# Nanobody design against an HTH cro/C1-type domain-containing protein

An arginine, long and positively charged, stood beside a small alanine on one helix of the target, an HTH cro/C1-type domain-containing protein from Alphaproteobacteria. The binder was a 117-residue nanobody (VHH).

Target sequence: MTPSQCRAARALVAMSQDRLAEASGVAKRTIASFEKEGRQPYERTIAALRDALESAGVEFIAENGGGAGVRLKNGVE

Starting nanobody: EVQLVESGGGLVQPGRSLTLSCAASGSISDSDGLGWYRQAPGKQRELVAAIIEDTTYYADSVKGRFTISRDNAKNSIYLQMNSLRPEDTALYYCARRLYSNPNRPYWGQGTQVTVSS

Backbone model:
Amino acid sequence: MTPSQCRAARALVAMSQDRLAEASGVAKRTIASFEKEGRQPYERTIAALRDALESAGVEFIAENGGGAGVRLKNGVE
Amino acid sequence: EVQLVESGGGLVQPGRSLTLSCAASGSISDSDGLGWYRQAPGKQRELVAAIIEDTTYYADSVKGRFTISRDNAKNSIYLQMNSLRPEDTALYYCARRLYSNPNRPYWGQGTQVTVSS
């Protein structure tokens, strides 16, 4: 999961950094530094963020010629 | 009461630009999830662009052409649509998810955008 994917995923499911911190157990400052500065946290920290976003309905898309991305697993209204 | 009213749609030629506006009935905040969706005839509604805080998301089909923004002072959400294509023809909806209850989206009525020669 890249910083750009994390930002896009939060916007996609309407999740603030505060909400992501609450859902993932990762400090908000750690999320902000990752997203803004690209400061790489530990792999288990990245996994916690990804797991929280996936539980909120995000699917992370590996690069397949169009770059890495995110989408909703199922259309939620 | 949360109400959203879209405007700015119309008939335009390919390659032209339109700006959609969405007026919210209450004060909007950076912590609200704001978005634009579209639905073409016979297709599912799809997310076009979203914004929360300073973070944006764009569908691949509109990246580089569309820009979402908000003006909290005017309680308004905007979608700038440049280089319009016939496949952008759809009914465009504004959506808002409140920080206090993000699982309950609020929708506008929609504004029609038609891109045709």
């Amino acid at each position: 999961m890249t910083p750009s994917q994390c930002r896009a995923a939060r916007a996609l499911v309407a999740m603030s950094q505060d909400r992501l911190a609450e859902a993932s157990g990762v400090a908000k400052r750690t999320i902000a530094s990752f997203e803004k500065e690209g400061r790489q946290p530990y792999e288990r920290t990245i996994a916690a963020l990804r797991d929280a976003l996936e539980s909120a309905g995000v699917e992370f898309i590996a690069e397949n010629g169009g770059g890495a991305g995110v989408r909703l697993k199922n259309g939620v209204e | 009461e949360v109400q959203l009213v879209e405007s700015g749609g119309g008939l335009v030629q390919p390659g032209r630009s339109l700006t959609l506006s969405c007026a919210a009935s209450g004060s909007i905040s950076d912590s609200d999830g704001l978005g634009w969706y579209r639905q073409a005839p016979g297709k599912q509604r799809e997310l076009v662009a979203a914004i929360i805080e300073d973070t944006t998301y764009y569908a691949d089909s509109v990246k580089g052409r569309f820009t979402i923004s908000r003006d909290n002072a005017k309680n308004s959400i905007y979608l700038q649509m440049n280089s319009l294509r016939p496949e952008d023809t759809a009914l465009y909806y504004c959506a808002r998810r409140l920080y206090s209850n993000p699982n309950r989206p609020y929708w506008g009525q929609g504004t029609q955008v038609t891109v045709s020669s």

That arginine was the target's Arg10, with both chains numbered sequentially rather than by an antibody scheme. All structures and effects on binding described here were computed, and would need to be confirmed by experiment. Each mutant was compared with the parent sequence, meaning the best design up to that point. The starting nanobody had no reliably predicted position on the target.

1. R97K, in CDR3, was computed to be favorable and was carried forward. The nanobody now took up a defined position, with Lys97 resting against Ala14 in a target loop. Both side chains are positively charged, so the gain may have come from lysine's slimmer end fitting better than arginine's broad guanidinium group.

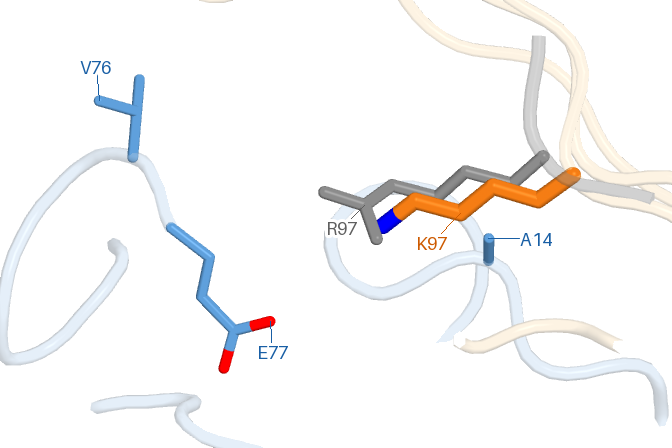
R97K near target Ala14, Val76 and Glu77, with the old side chain in gray, the new one in orange and target residues in blue. Throughout, dashed lines are the polar contacts of just the one model drawn; the description keeps to bonds found in a majority of the models.

2. The CDR2 substitution A50S was computed to be unfavorable and was dropped. The binder's Ala50 had lain against target Ala11, whereas the serine mutant could not be placed with confidence. A hydroxyl group probably suited this small nonpolar contact poorly.

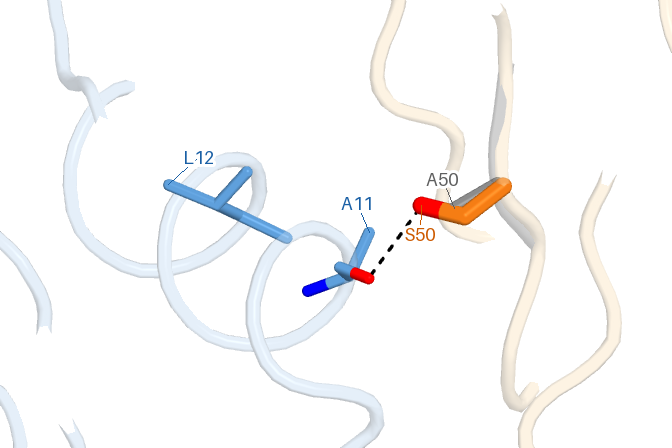
A50S beside target Ala11 and Leu12.

3. P105M, in CDR3, was computed to be neutral, so proline stayed. Pro105 had made no consistent target contact, and methionine only grazed target Leu12 and Leu72. The nanobody shifted: its Ile52 gained contact with target Arg10, its Tyr57 met target Ser4, and its Thr56 backbone hydrogen-bonded to target Arg7. In exchange, Ile52 left target Ser16, and Tyr57 left target Ala11 and Leu12. Gains and losses apparently balanced.

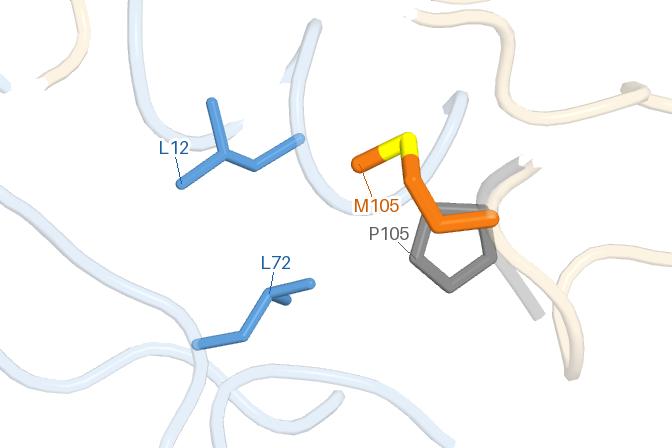
P105M near target Leu12 and Leu72, with the old binder laid onto the new pose.

4. For S31Q, in CDR1, the computed effect was negligible, and the parent sequence stood. Ser31 had only brushed target Ser16, while the longer glutamine hydrogen-bonded to target Ser16 and Asp18. These bonds may have done little more than replace bonds to water.

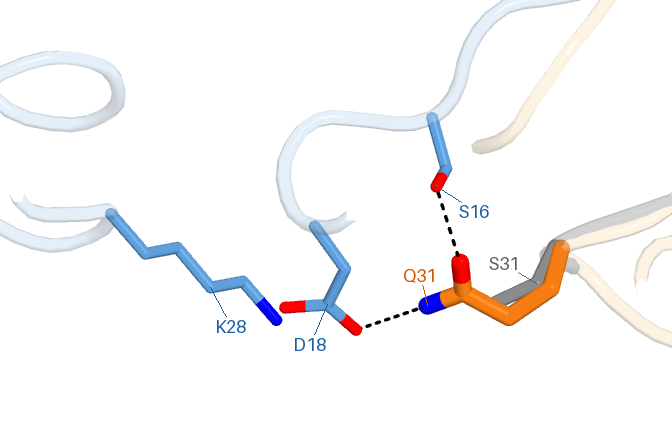
S31Q with target Ser16, Asp18 and Lys28.

5. E53M, in CDR2, was computed to be strongly unfavorable. The binder's Glu53 had formed a salt bridge with target Arg10, leaned on target Ser16 and hydrogen-bonded to the backbone of target Gln17. Methionine has similar reach but no carboxylate to make those polar interactions, which likely explained why the mutant had no dependable binding pose.

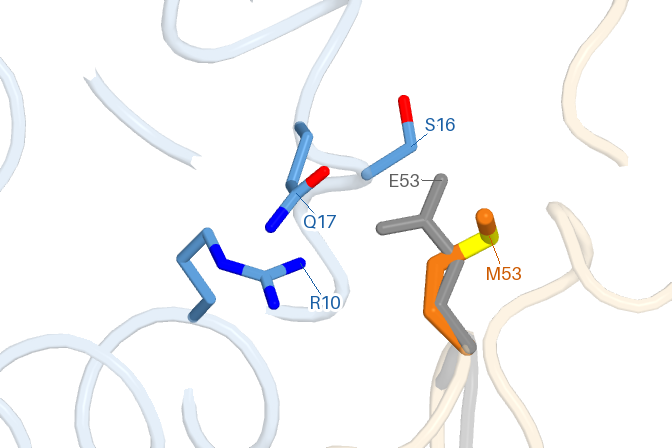
E53M laid onto the parent's pose, with target Arg10, Ser16 and Gln17.

6. With T56I, also in CDR2, the computed change was highly unfavorable. Thr56 had made only glancing contact with target Ala8 and Ala11, yet the isoleucine mutant's position became uncertain. Extra bulk or the missing hydroxyl may have disturbed the loop, but such light contacts did not explain so large an effect.

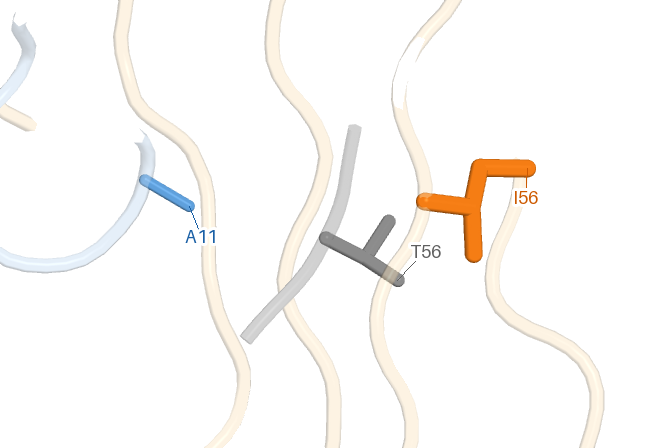
T56I beside target Ala11.

7. The charge reversal E53K was computed to be strongly unfavorable. The parent's salt bridge to target Arg10 and hydrogen bond to the target's Gln17 backbone gave way to a complex that could not be reliably modelled. Lysine would put a positive charge beside the arginine, although the methionine mutant suggested that losing the carboxylate was damaging enough by itself.

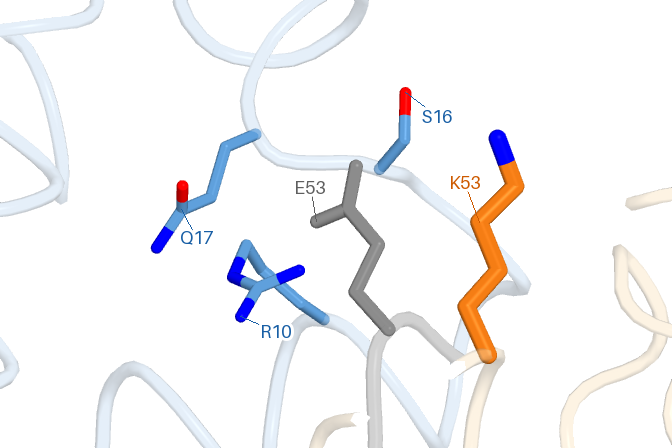
E53K with target Arg10, Ser16 and Gln17.

8. Y99W, in CDR3, was computed to be unfavorable. The binder's Tyr99 had rested against target Ser16 and Arg19, with its backbone hydrogen-bonded to that arginine. No trustworthy arrangement emerged with tryptophan, perhaps because its larger double ring fitted this surface less well.

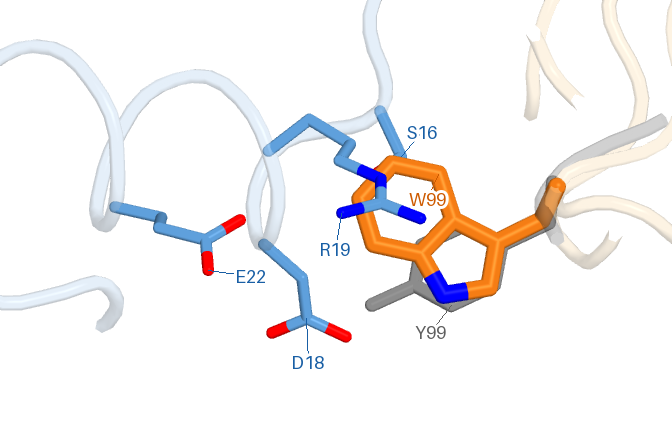
Y99W laid onto the parent's pose, with target Ser16, Asp18, Arg19 and Glu22.

9. At the same position, Y99R was computed to be unfavorable, and tyrosine remained. Where the ring had covered target Ser16 and Arg19, the mutant offered a flexible, charged chain and had no well-defined placement. Loss of the ring's fit, possibly with repulsion from Arg19, was a plausible cause.

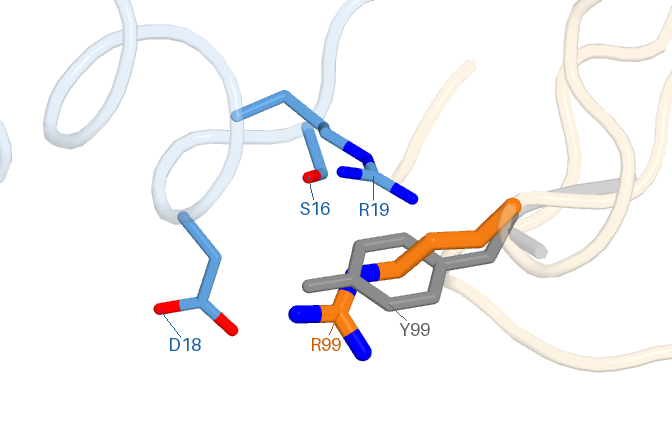
Y99R laid onto the parent's pose, with target Ser16, Asp18 and Arg19.

10. The CDR3 substitution R104Y was computed to be favorable and joined R97K in the parent sequence. Neither side chain made lasting contact with the target. Elsewhere, the binder's framework Tyr37 came against target Glu77, and its Thr55 lost a hydrogen bond to target Arg10. The benefit may have been indirect, through loop shape or reduced positive charge, but the contacts did not establish a cause.

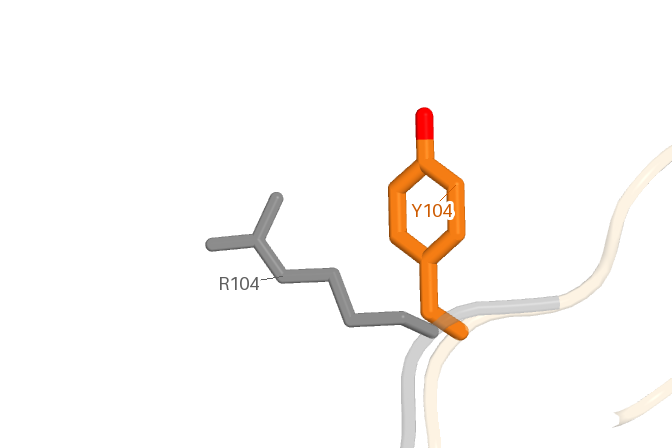
R104Y, with no target residue close enough to be drawn.

11. S100D, in CDR3, was computed to be unfavorable and was set aside. Serine and aspartate both only skimmed target Arg19, so the contacts left the penalty unexplained. Putting an acid near an arginine was not enough to produce a salt bridge.

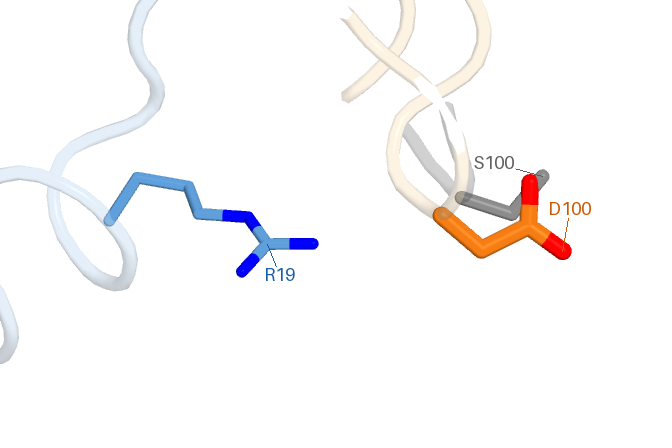
S100D near target Arg19.

12. For T55A, in CDR2, the computed effect was strongly favorable, and the substitution was kept. Alanine lay against target Arg7 just as threonine had. The binder's Glu53 gained packing against target Gln17, while its Tyr37 lost contact with target Glu77. A smaller side chain may have let CDR2 settle better against the target helix, and threonine's hydrogen bond to target Arg10 was already absent from the parent.

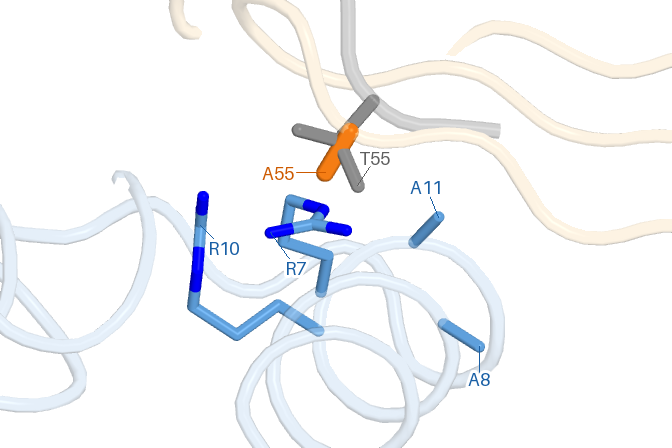
T55A with target Arg7, Ala8, Arg10 and Ala11.

13. A55Y, at that same position, was computed to be strongly unfavorable, so alanine was retained. Tyrosine still touched target Arg7, and no lost contact accounted for the result. Since alanine outperformed both threonine and tyrosine, limited room beside the helix was the simplest inference.

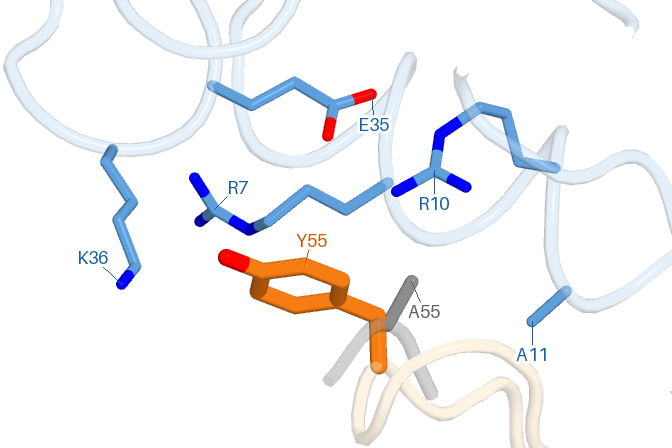
A55Y with target Arg7, Arg10, Ala11, Glu35 and Lys36.

14. Y99W, now made in the parent sequence carrying R104Y and T55A, was again computed to be unfavorable. This time the complex could be modelled, with tryptophan against target Met15 and Arg19. It lacked tyrosine's contact with target Ser16 and the backbone hydrogen bond to target Arg19, suggesting that the larger ring displaced this part of CDR3.

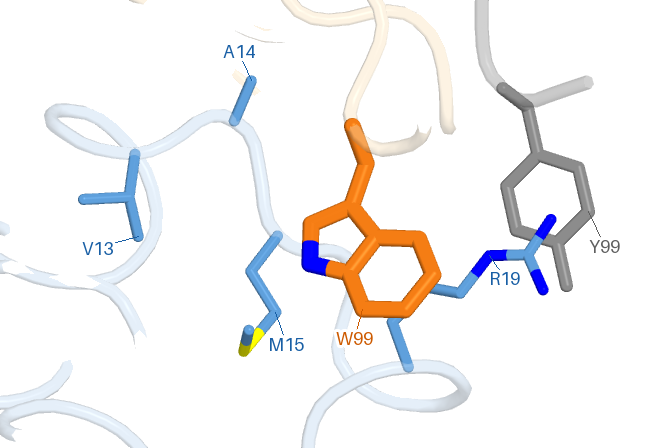
Y99W near target Val13, Ala14, Met15 and Arg19, with the old binder laid onto the new pose.

15. Shortening the CDR2 acid with E53D was computed to be unfavorable. Aspartate preserved the salt bridge to target Arg10 and the hydrogen bond to the target's Gln17 backbone, but lost glutamate's packing against target Ser16 and Gln17. The penalty was milder than those for methionine and lysine, consistent with charge mattering most and length adding to the fit.

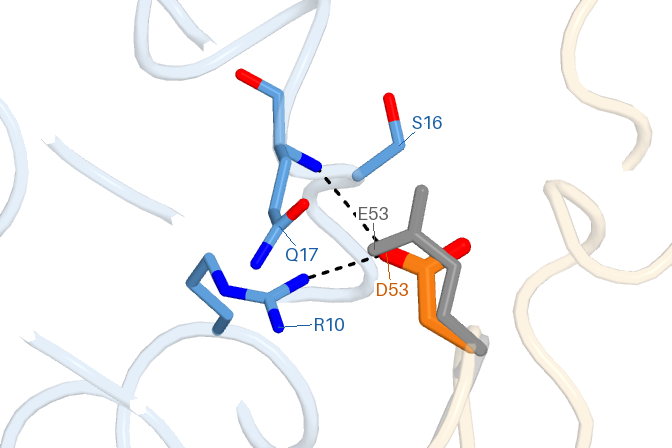
E53D with target Arg10, Ser16 and Gln17.

16. Y57F, in CDR2, was computed to make essentially no difference, and the parent sequence kept tyrosine. Both rings covered the nonpolar patch formed by target Ala8, Ala11, Leu12 and Val70. The ring therefore seemed to supply the useful contact, with little help from the hydroxyl.

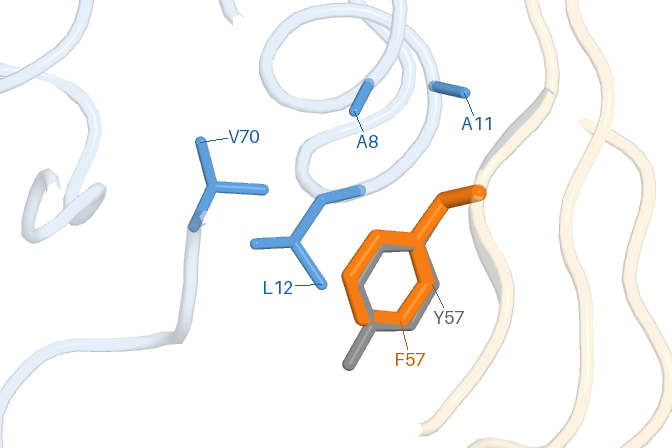
Y57F with target Ala8, Ala11, Leu12 and Val70.

17. The CDR2 substitution I52W was computed to be highly unfavorable and was not adopted. Ile52 had nestled among target Arg10, Ala11, Ala14, Met15 and Ser16, where the helix runs into a loop. The tryptophan mutant had no reliable placement, probably because its rigid ring system was too large for that space.

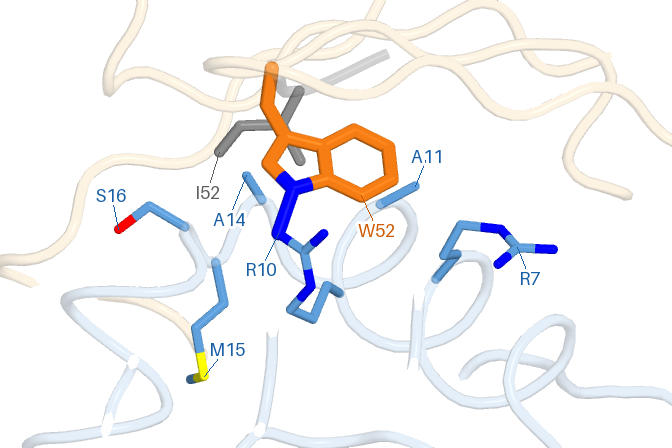
I52W with target Arg7, Arg10, Ala11, Ala14, Met15 and Ser16.

The best design overall was mutant 12, which combined T55A, R97K and R104Y. It was computed to be far more favorable than the starting nanobody, and its interface was predicted with confidence.

Final nanobody: EVQLVESGGGLVQPGRSLTLSCAASGSISDSDGLGWYRQAPGKQRELVAAIIEDATYYADSVKGRFTISRDNAKNSIYLQMNSLRPEDTALYYCARKLYSNPNYPYWGQGTQVTVSS

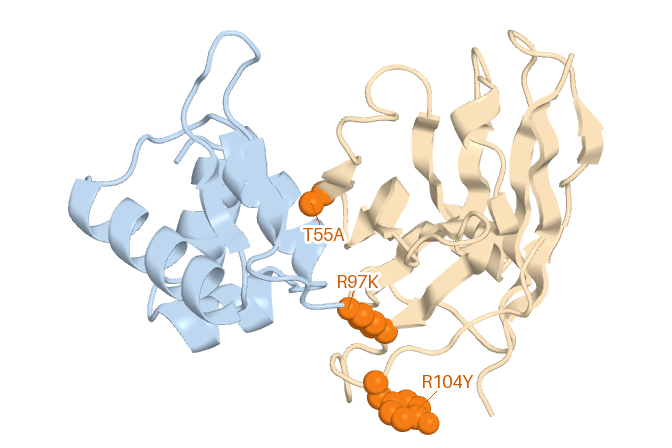
The whole final complex, with the target in pale blue, the binder in pale orange and the side chains that differ from the start as orange spheres.

Against this target, the predictions favored an interface carried mainly by a closely fitting CDR2. Binder position 53 called for an acid to pair with target Arg10 and the backbone of target Gln17, preferably glutamate. Isoleucine suited position 52, at the target's junction of helix and loop, and alanines suited positions 50 and 55, facing target Ala11 and Arg7 respectively. Either tyrosine or phenylalanine served at position 57, over the nonpolar patch around target Leu12. In CDR3, the predictions preferred Lys97 against target Ala14 and Tyr99 against target Ser16 and Arg19. They also preferred tyrosine to arginine at position 104, despite its lack of steady contact.

The binder changes predicted to cost most were removing the acid at 53, placing a large aromatic residue at 52 or 55, and replacing Thr56 with isoleucine. Serine at 50, tryptophan or arginine at 99, and aspartate at 100 were also disfavored, while added hydrogen bonds from position 31 brought no computed gain. Overall, the predictions favored compact nonpolar side chains against the target helix, a well-placed glutamate at its Arg10, and a single aromatic ring on each flank.